# A nanobody against a Stenotrophomonas AP2 domain-containing protein

The surface covered by this nanobody was mostly β-strand, with a pair of tryptophans and an isoleucine offering hydrophobic contact and charged side chains lying nearby. It belonged to an AP2 domain-containing protein from Stenotrophomonas, of which the sequence below may be a single domain. All structures and binding effects here were computed rather than measured, and they may be mistaken.

Target: MRRKLGEWEVWSSVENDGGPTYRTAIWVKHEGRGIIRAHYLQGFRHNQAEEATRFIEQQLNDVTGVSVDGTLRIR

Starting nanobody: QVQLQESGGGLVQAGGSLRLSCVASGRRFKGDLDVWFRQAPGKERKFVAAIESKGPDSAESVKGRFTISRDNAKNTVHLQMNSLKPEDTAVYYCHSFTERGRLVYWGKGTQVTVSS

Predicted complex (target, then binder):
Amino acid sequence: MRRKLGEWEVWSSVENDGGPTYRTAIWVKHEGRGIIRAHYLQGFRHNQAEEATRFIEQQLNDVTGVSVDGTLRIR
Amino acid sequence: QVQLQESGGGLVQAGGSLRLSCVASGRRFKGDLDVWFRQAPGKERKFVAAIESKGPDSAESVKGRFTISRDNAKNTVHLQMNSLKPEDTAVYYCHSFTERGRLVYWGKGTQVTVSS
């Protein structure tokens, strides 16, 4: 899932790095300023990639903007 | 399971150059988004450079000095680092988006140490 918020591209990701669970992040990229950040939602464990995807897409929908340093603004 | 492996780090004097490589095992780079990050001891991981289909980009602190590129024939992403400074000392990590933001992979990192 991807969104554009002003000059920011914002998208969700799901990753597994060898364990039995998935973790989720919201990524931001500024086209003109060379900024990329990942915001991992710590403390949430998901046993299935589909569950993790639904979770992080819901979180991404609550994002209202991105500050100049790449910090998320959330409803 | 896919793993990324960084190489090319080492000790270099200020003003010198290094070329880092990142190879994905078990799959090919797809050209979506590949990113280099770096992490100094006790600090948070910071963005260095990225490449996607529309071309490369880099953090302001390394613009003009570092260049990211992709070599599809060797299934490798590179980071060319020129005019190195002691402040560039860090572990450098490769990160890859291979399926529209679903699967994100990290490497184990490669140490770069820049002496004055």
């Amino acid at each position: 899932m991807r969104r554009k918020l002003g000059e920011w591209e914002v998208w969700s990701s799901v990753e597994n790095d060898g364990g039995p669970t998935y973790r989720t992040a919201i990524w931001v990229k500024h086209e003109g300023r060379g900024i990329i950040r990942a915001h991992y939602l710590q403390g949430f464990r998901h046993n299935q990639a589909e569950e993790a995807t639904r979770f992080i897409e819901q979180q991404l929908n609550d994002v209202t903007g991105v500050s100049v340093d790449g910090t998320l603004r959330i409803r | 399971q896919v793993q990324l492996q960084e190489s090319g780090g080492g000790l270099v004097q200020a003003g010198g150059s290094l070329r880092l490589s990142c190879v994905a095992s078990g799959r090919r780079f797809k050209g979506d988004l590949d990113v280099w990050f770096r992490q100094a001891p006790g600090k948070e991981r910071k963005f260095v450079a990225a490449i996607e289909s529309k071309g490369p980009d880099s953090a302001e602190s390394v613009k003009g000095r570092f260049t990211i590129s992709r070599d599809n024939a060797k299934n490798t992403v590179h980071l060319q680092m020129n005019s190195l400074k002691p402040e560039d000392t860090a572990v450098y990590y490769c990160h890859s988006f291979t399926e529209r933001g679903r699967l994100v992979y990290w490497g184990k990192g490669t140490q770069v140490t820049v002496s004055s």

Residues are numbered sequentially along each chain, without an antibody numbering scheme.

At the start, the binder's Leu33 and Phe97 lay against target Trp11, while its Phe37, His95 and Phe97 met target Trp27. Binder Val35 and Phe47 covered target Ile36. In CDR2, Glu52 and Lys54 formed salt bridges with the target's Lys29 and Glu31, respectively. Each step tested one or more replacements against the working design, the best found up to that point.

## CDR3 and the target's strands

Step 1, F97M, was expected to reduce affinity. The CDR3 phenylalanine had rested against both Trp11 and Trp27 of the target, whereas the methionine variant could not be placed reliably. A flexible thioether may have been a poor substitute for the flat ring, and Phe97 stayed.

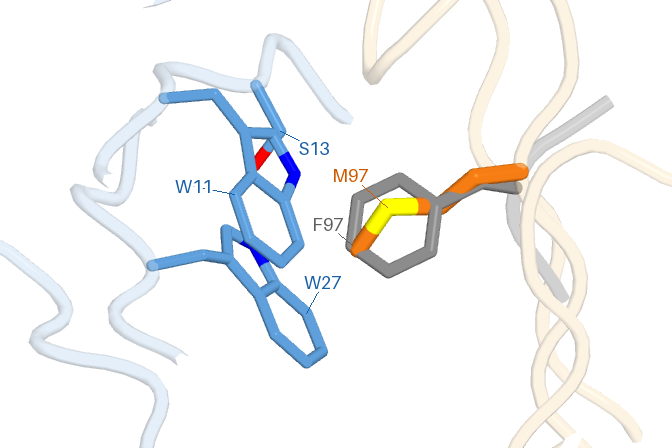
F97M beside target Trp11, Ser13 and Trp27, with the old side chain in gray, the new one in orange and target residues in blue. The close-ups each come from a single predicted structure, whose polar contacts are dashed; a bond that most other predictions lack is treated as absent in the text.

In step 2, L103V left predicted affinity about the same. Leu103 in CDR3 had no consistent partner. The valine reached target Val14, and binder Gly101 gained a backbone hydrogen bond with target Ser12, but these additions brought no clear benefit and the replacement was dropped.

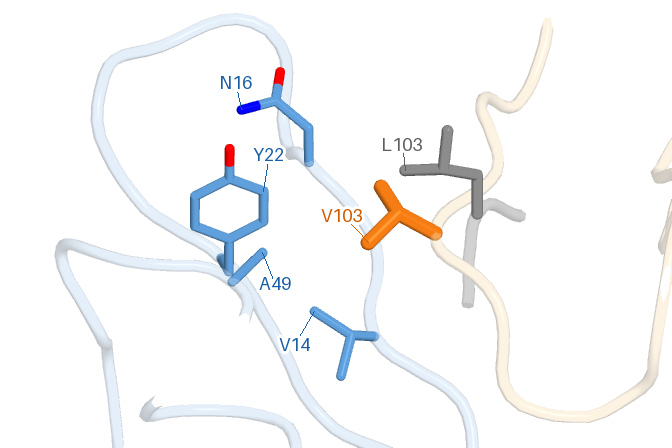
L103V with target Val14, Asn16, Tyr22 and Ala49.

Step 3 made F97Q+E99F, which was expected to enhance affinity greatly. Gln97 gave up the phenylalanine's contact with target Trp27 but stayed against Trp11 and hydrogen-bonded to it. An amide can accept a hydrogen bond from an indole NH, which a phenyl ring cannot do in the same way. At position 99, also in CDR3, neither residue had a steady contact, although a negative charge was removed. The gain could not be assigned to either replacement alone, and both entered the working design.

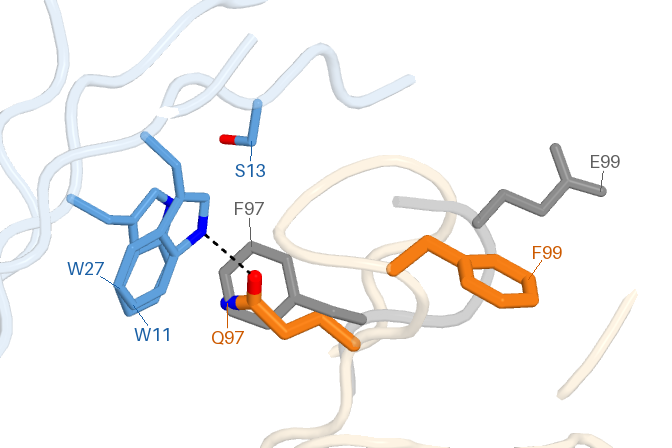
F97Q+E99F with target Trp11, Ser13 and Trp27.

A reduction in affinity was predicted for V104S in step 4. This CDR3 valine, beside target Ser13 at the start, now leaned on Glu15. Serine only grazed target Val14 and Glu15, and binder Arg100 lost its packing against target Arg2 and Glu9. The small polar side chain probably supplied too little surface, so valine was retained.

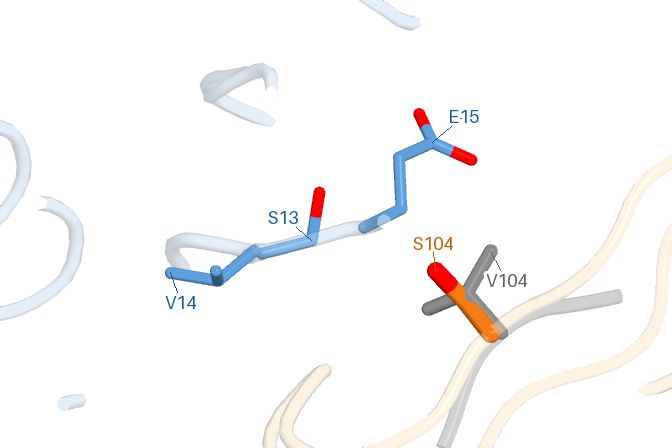
V104S with target Ser13, Val14 and Glu15.

## CDR1 and the neighboring loops

Step 5 combined L33Y+S58N and was expected to reduce affinity sharply. Leu33 in CDR1 had sat against target Trp11, while Ser58 in CDR2 only skimmed target Gly34. The variant gave no dependable binding arrangement and was discarded. Leucine's closer involvement made its loss the likelier cause, though the pair could not be separated.

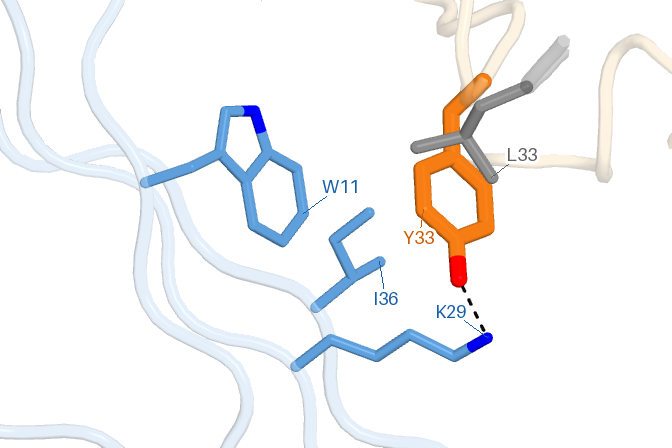
L33Y with target Trp11, Lys29 and Ile36.

For step 6, L33H+R100H, the prediction was likewise a large loss of affinity. Besides changing Leu33, it removed a CDR3 arginine that formed a salt bridge with target Glu9 and lay along Trp11 and Arg2, despite sharing the latter's charge. Histidine is shorter than arginine and usually neutral, and it is more polar than leucine. The complex could not be modelled with confidence, and neither replacement was kept.

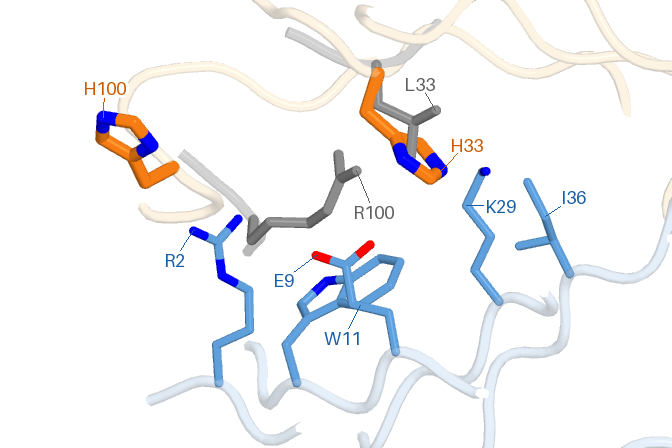
L33H+R100H laid onto the earlier design's pose, with target Arg2, Glu9, Trp11, Lys29 and Ile36.

L33W, alone in step 7, was expected to reduce affinity steeply. Leucine's contact with target Trp11 gave way to an uncertain placement of the whole binder. Changing this position was therefore enough to do the damage, perhaps because an indole was too bulky. Leu33 remained.

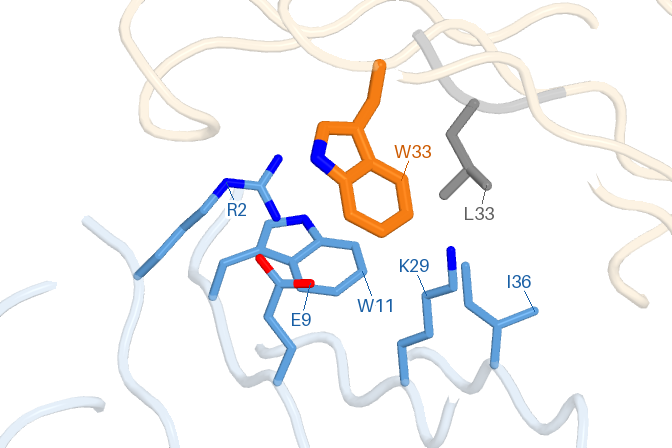
L33W with target Arg2, Glu9, Trp11, Lys29 and Ile36.

Step 8, K54R+S58T, made little difference to predicted affinity. Both CDR2 replacements preserved the local chemistry: Arg54 still held a positive charge near target Lys29, and Thr58 brushed target Gly34 as serine had. Binder Asp57 gained a salt bridge with Lys29 to no evident advantage, and the working design was unchanged.

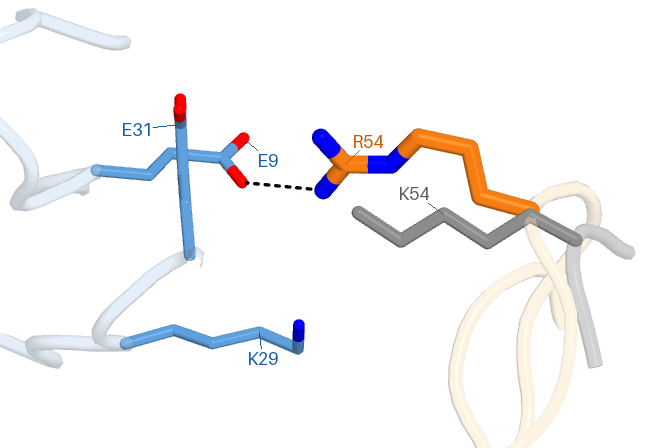
K54R with target Glu9, Lys29 and Glu31.

With L33V in step 9, affinity was expected to fall greatly. Valine kept the hydrophobic character of the leucine that met target Trp11, yet no trustworthy complex emerged. Being a carbon shorter, it may have failed to reach the ring, and it was rejected.

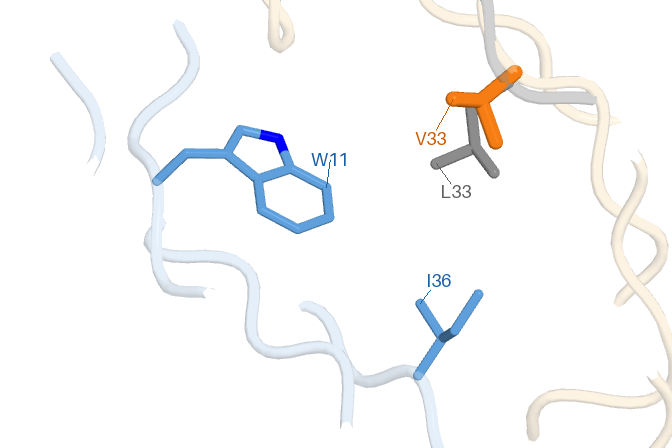
L33V laid onto the earlier design's pose, with target Trp11 and Ile36.

Step 10 tried L33I, and a large reduction in affinity was predicted. Isoleucine lost the contact with target Trp11 and made only glancing contact with Lys29 and Ile36. It matches leucine in size but branches closer to the backbone, which suggested that shape mattered here as well as hydrophobicity. Leucine was kept.

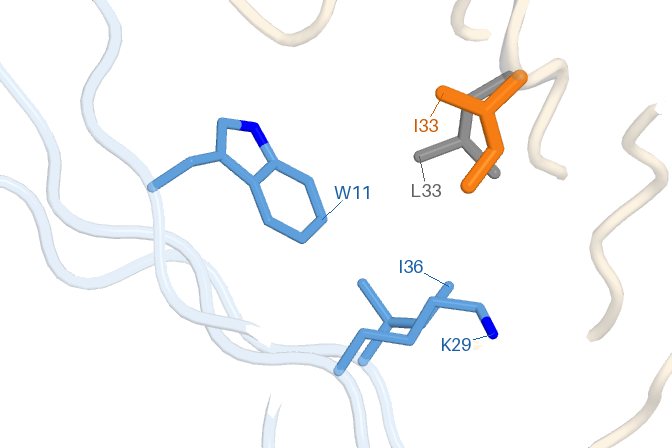
L33I with target Trp11, Lys29 and Ile36.

The pair S58G+R100K in step 11 was expected to reduce affinity. Gly58 stayed at the fringe of target Gly34. Lys100 preserved arginine's salt bridge with target Glu9 and its contact with Trp11, but no longer lay against Arg2 or Glu9, and binder Gln97 lost its packing on Trp11. Looser contacts or a more flexible CDR2 could have been responsible, and the pair was set aside.

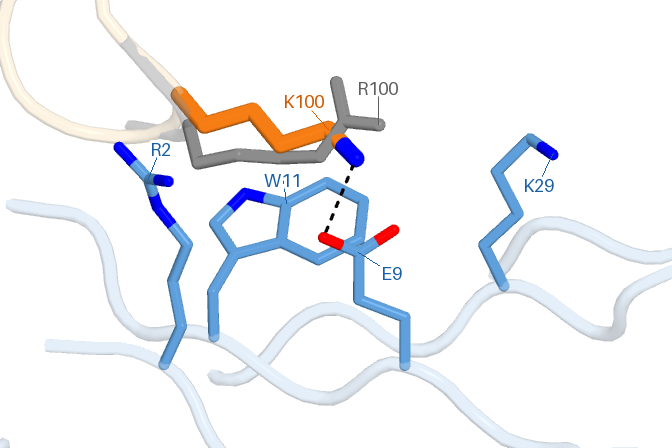
R100K with target Arg2, Glu9, Trp11 and Lys29.

## The CDR2 edge

Step 12 introduced D57L, which was expected to enhance affinity. The CDR2 aspartate had hardly reached target Arg33 and Gly34, whereas leucine settled against Lys29, Glu31, Gly34 and Ile36. Lysine and glutamate have nonpolar stems beneath their charged tips, so these residues plausibly formed a hydrophobic patch with the isoleucine. Binder Gln97 also shifted its packing from target Trp11 to Trp27 while keeping its hydrogen bond. Leu57 joined the working design.

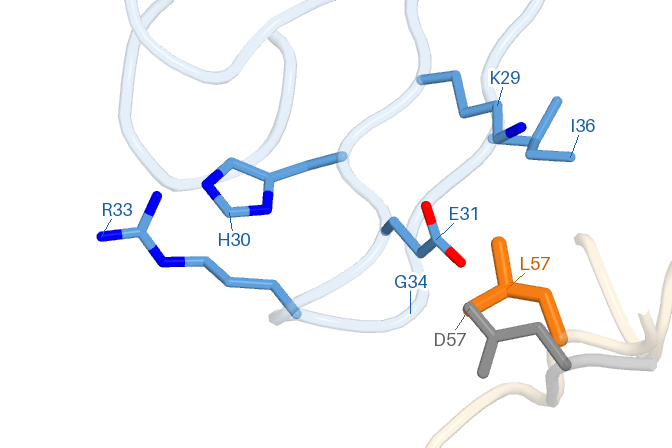
D57L with target Lys29, His30, Glu31, Arg33, Gly34 and Ile36.

## Around target Trp11

A steep drop in affinity was expected from L33E+V104G in step 13. Glu33 put a charge where leucine had met target Trp11 and scarcely contacted the ring. Gly104 exchanged valine's contact with target Glu15 for a backbone hydrogen bond to Val14. Binder Arg100 also left Trp11, and Lys54 was no longer close to target Lys29. Lost nonpolar contact probably outweighed the new bond, and both replacements were discarded.

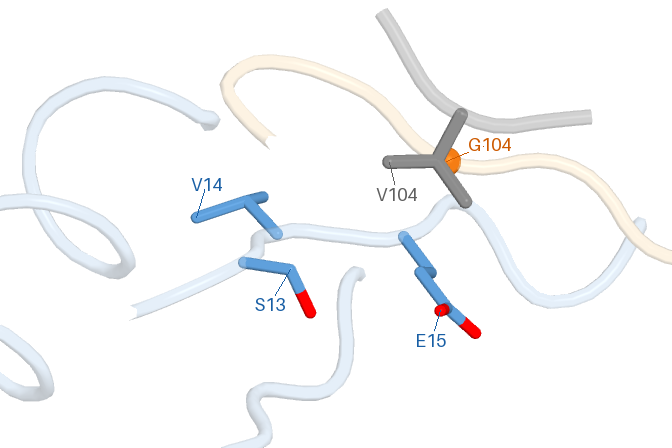
V104G with target Ser13, Val14 and Glu15.

Step 14, Q97L, was expected to reduce affinity considerably. Leucine still lay against target Trp27 but could not hydrogen-bond to Trp11, and the binder shifted position. Its Phe99 moved onto target Arg2 and Trp11, while its Arg100 lost both Trp11 and the salt bridge with Glu9. This single replacement suggested that glutamine's polar tip helped hold the binder in register, so Gln97 stayed.

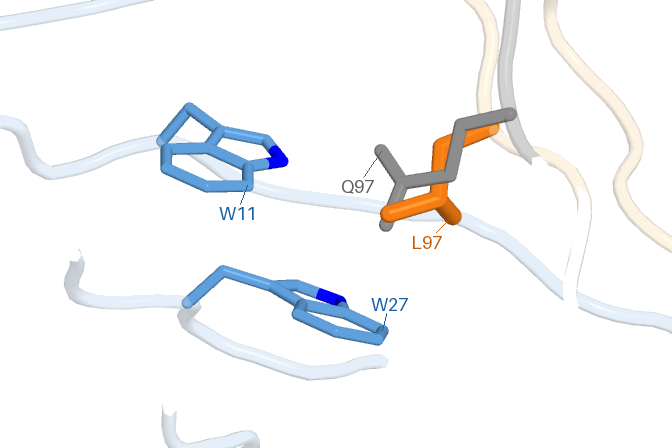
Q97L with target Trp11 and Trp27.

In step 15, L33K+R102Q carried a large predicted loss of affinity. Arg102 in CDR3 had no lasting target contact at this stage, whereas Leu33 still met target Trp11. The variant's placement was unresolved, and it was not adopted. A charged lysine at position 33 was the more plausible cause given the earlier steps, though Gln102 may have contributed.

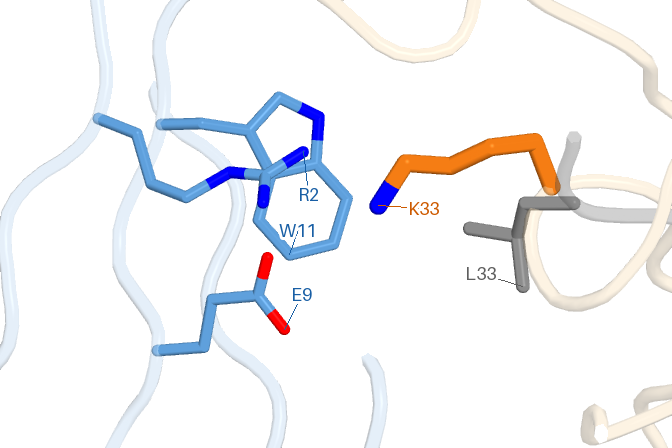
L33K with target Arg2, Glu9 and Trp11.

Q97H+R100A, in step 16, was expected to reduce affinity markedly. His97 kept a hydrogen bond to target Trp11 but leaned on that ring instead of Trp27. Ala100 made no steady contact, giving up arginine's salt bridge with target Glu9 and its contacts with Arg2 and Trp11. Either replacement could have been costly, but preserving the hydrogen bond was evidently not enough. Neither was carried forward.

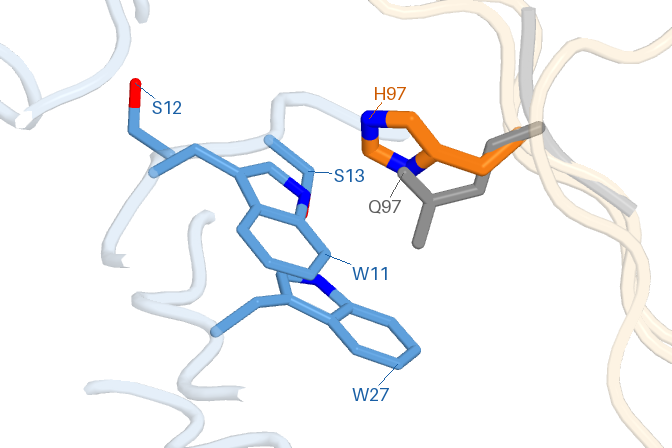
Q97H with target Trp11, Ser12, Ser13 and Trp27.

Step 17 paired G55S+R100S and was expected to enhance affinity. In CDR2, Ser55 lightly touched target Glu31, where glycine had no regular partner. Ser100 merely brushed target Ser12, surrendering the Glu9 salt bridge and the Trp11 contact but also removing a positive charge near target Arg2 and Lys29. Binder Glu52 gained a salt bridge with Arg2, though it came close to the like charge of Glu9, and binder Phe99 came to rest on Arg2. Binder Lys54 lost its Glu31 salt bridge and its proximity to Lys29, and Gln97 left target Trp27.

Relief of charge repulsion may have helped, but the variants with histidine or alanine at position 100 had also shed that charge and fared badly. Each had a different accompanying replacement, so the benefit could be credited only to this pair, which was kept.

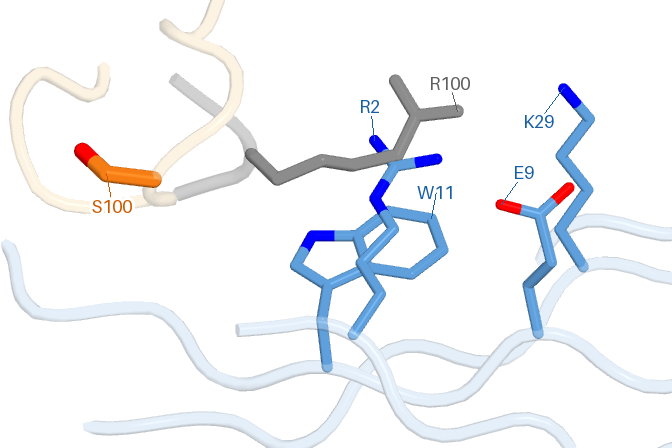
R100S with target Arg2, Glu9, Trp11 and Lys29.

## The final complex and the target's preferences

The best design overall carried G55S+D57L+F97Q+E99F+R100S. Its interface was modelled confidently, and it was expected to have much higher affinity than the starting nanobody.

Final nanobody: QVQLQESGGGLVQAGGSLRLSCVASGRRFKGDLDVWFRQAPGKERKFVAAIESKSPLSAESVKGRFTISRDNAKNTVHLQMNSLKPEDTAVYYCHSQTFSGRLVYWGKGTQVTVSS

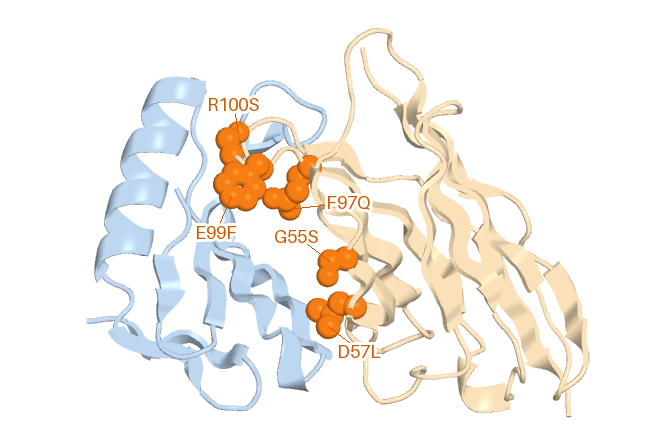
The whole final complex, with the target in pale blue, the binder in pale orange and side chains that differ from the start as orange spheres.

The predictions favored a precise fit around target Trp11, with leucine at binder position 33 and a hydrogen-bonding glutamine at 97. They also favored leucine at 57, covering the target's Lys29, Glu31, Gly34 and Ile36. Binder Phe47 shared that patch, and Phe37 and His95 covered target Trp27, although these three were never varied.

Along the target's Ser12 to Glu15 stretch, valine was preferred at binder position 104. In the final model, binder Gly101 hydrogen-bonded to the backbone of Val14, and Trp106 to Glu15 and Tyr40. Binder Arg102 hydrogen-bonded to Ser12, lay against Val14 and formed a salt bridge with the target's helical Glu57. At the charged edge, binder Glu52 paired with target Arg2 and Lys29, and Phe99 rested on Arg2. Serine served at position 100, at least alongside Ser55.

The predictions argued against replacing binder Leu33, even with its isomer, against methionine or leucine at 97, and against shrinking Val104. They gave no reason to prize a new hydrogen bond or salt bridge for its own sake, since several appeared without any expected gain in affinity.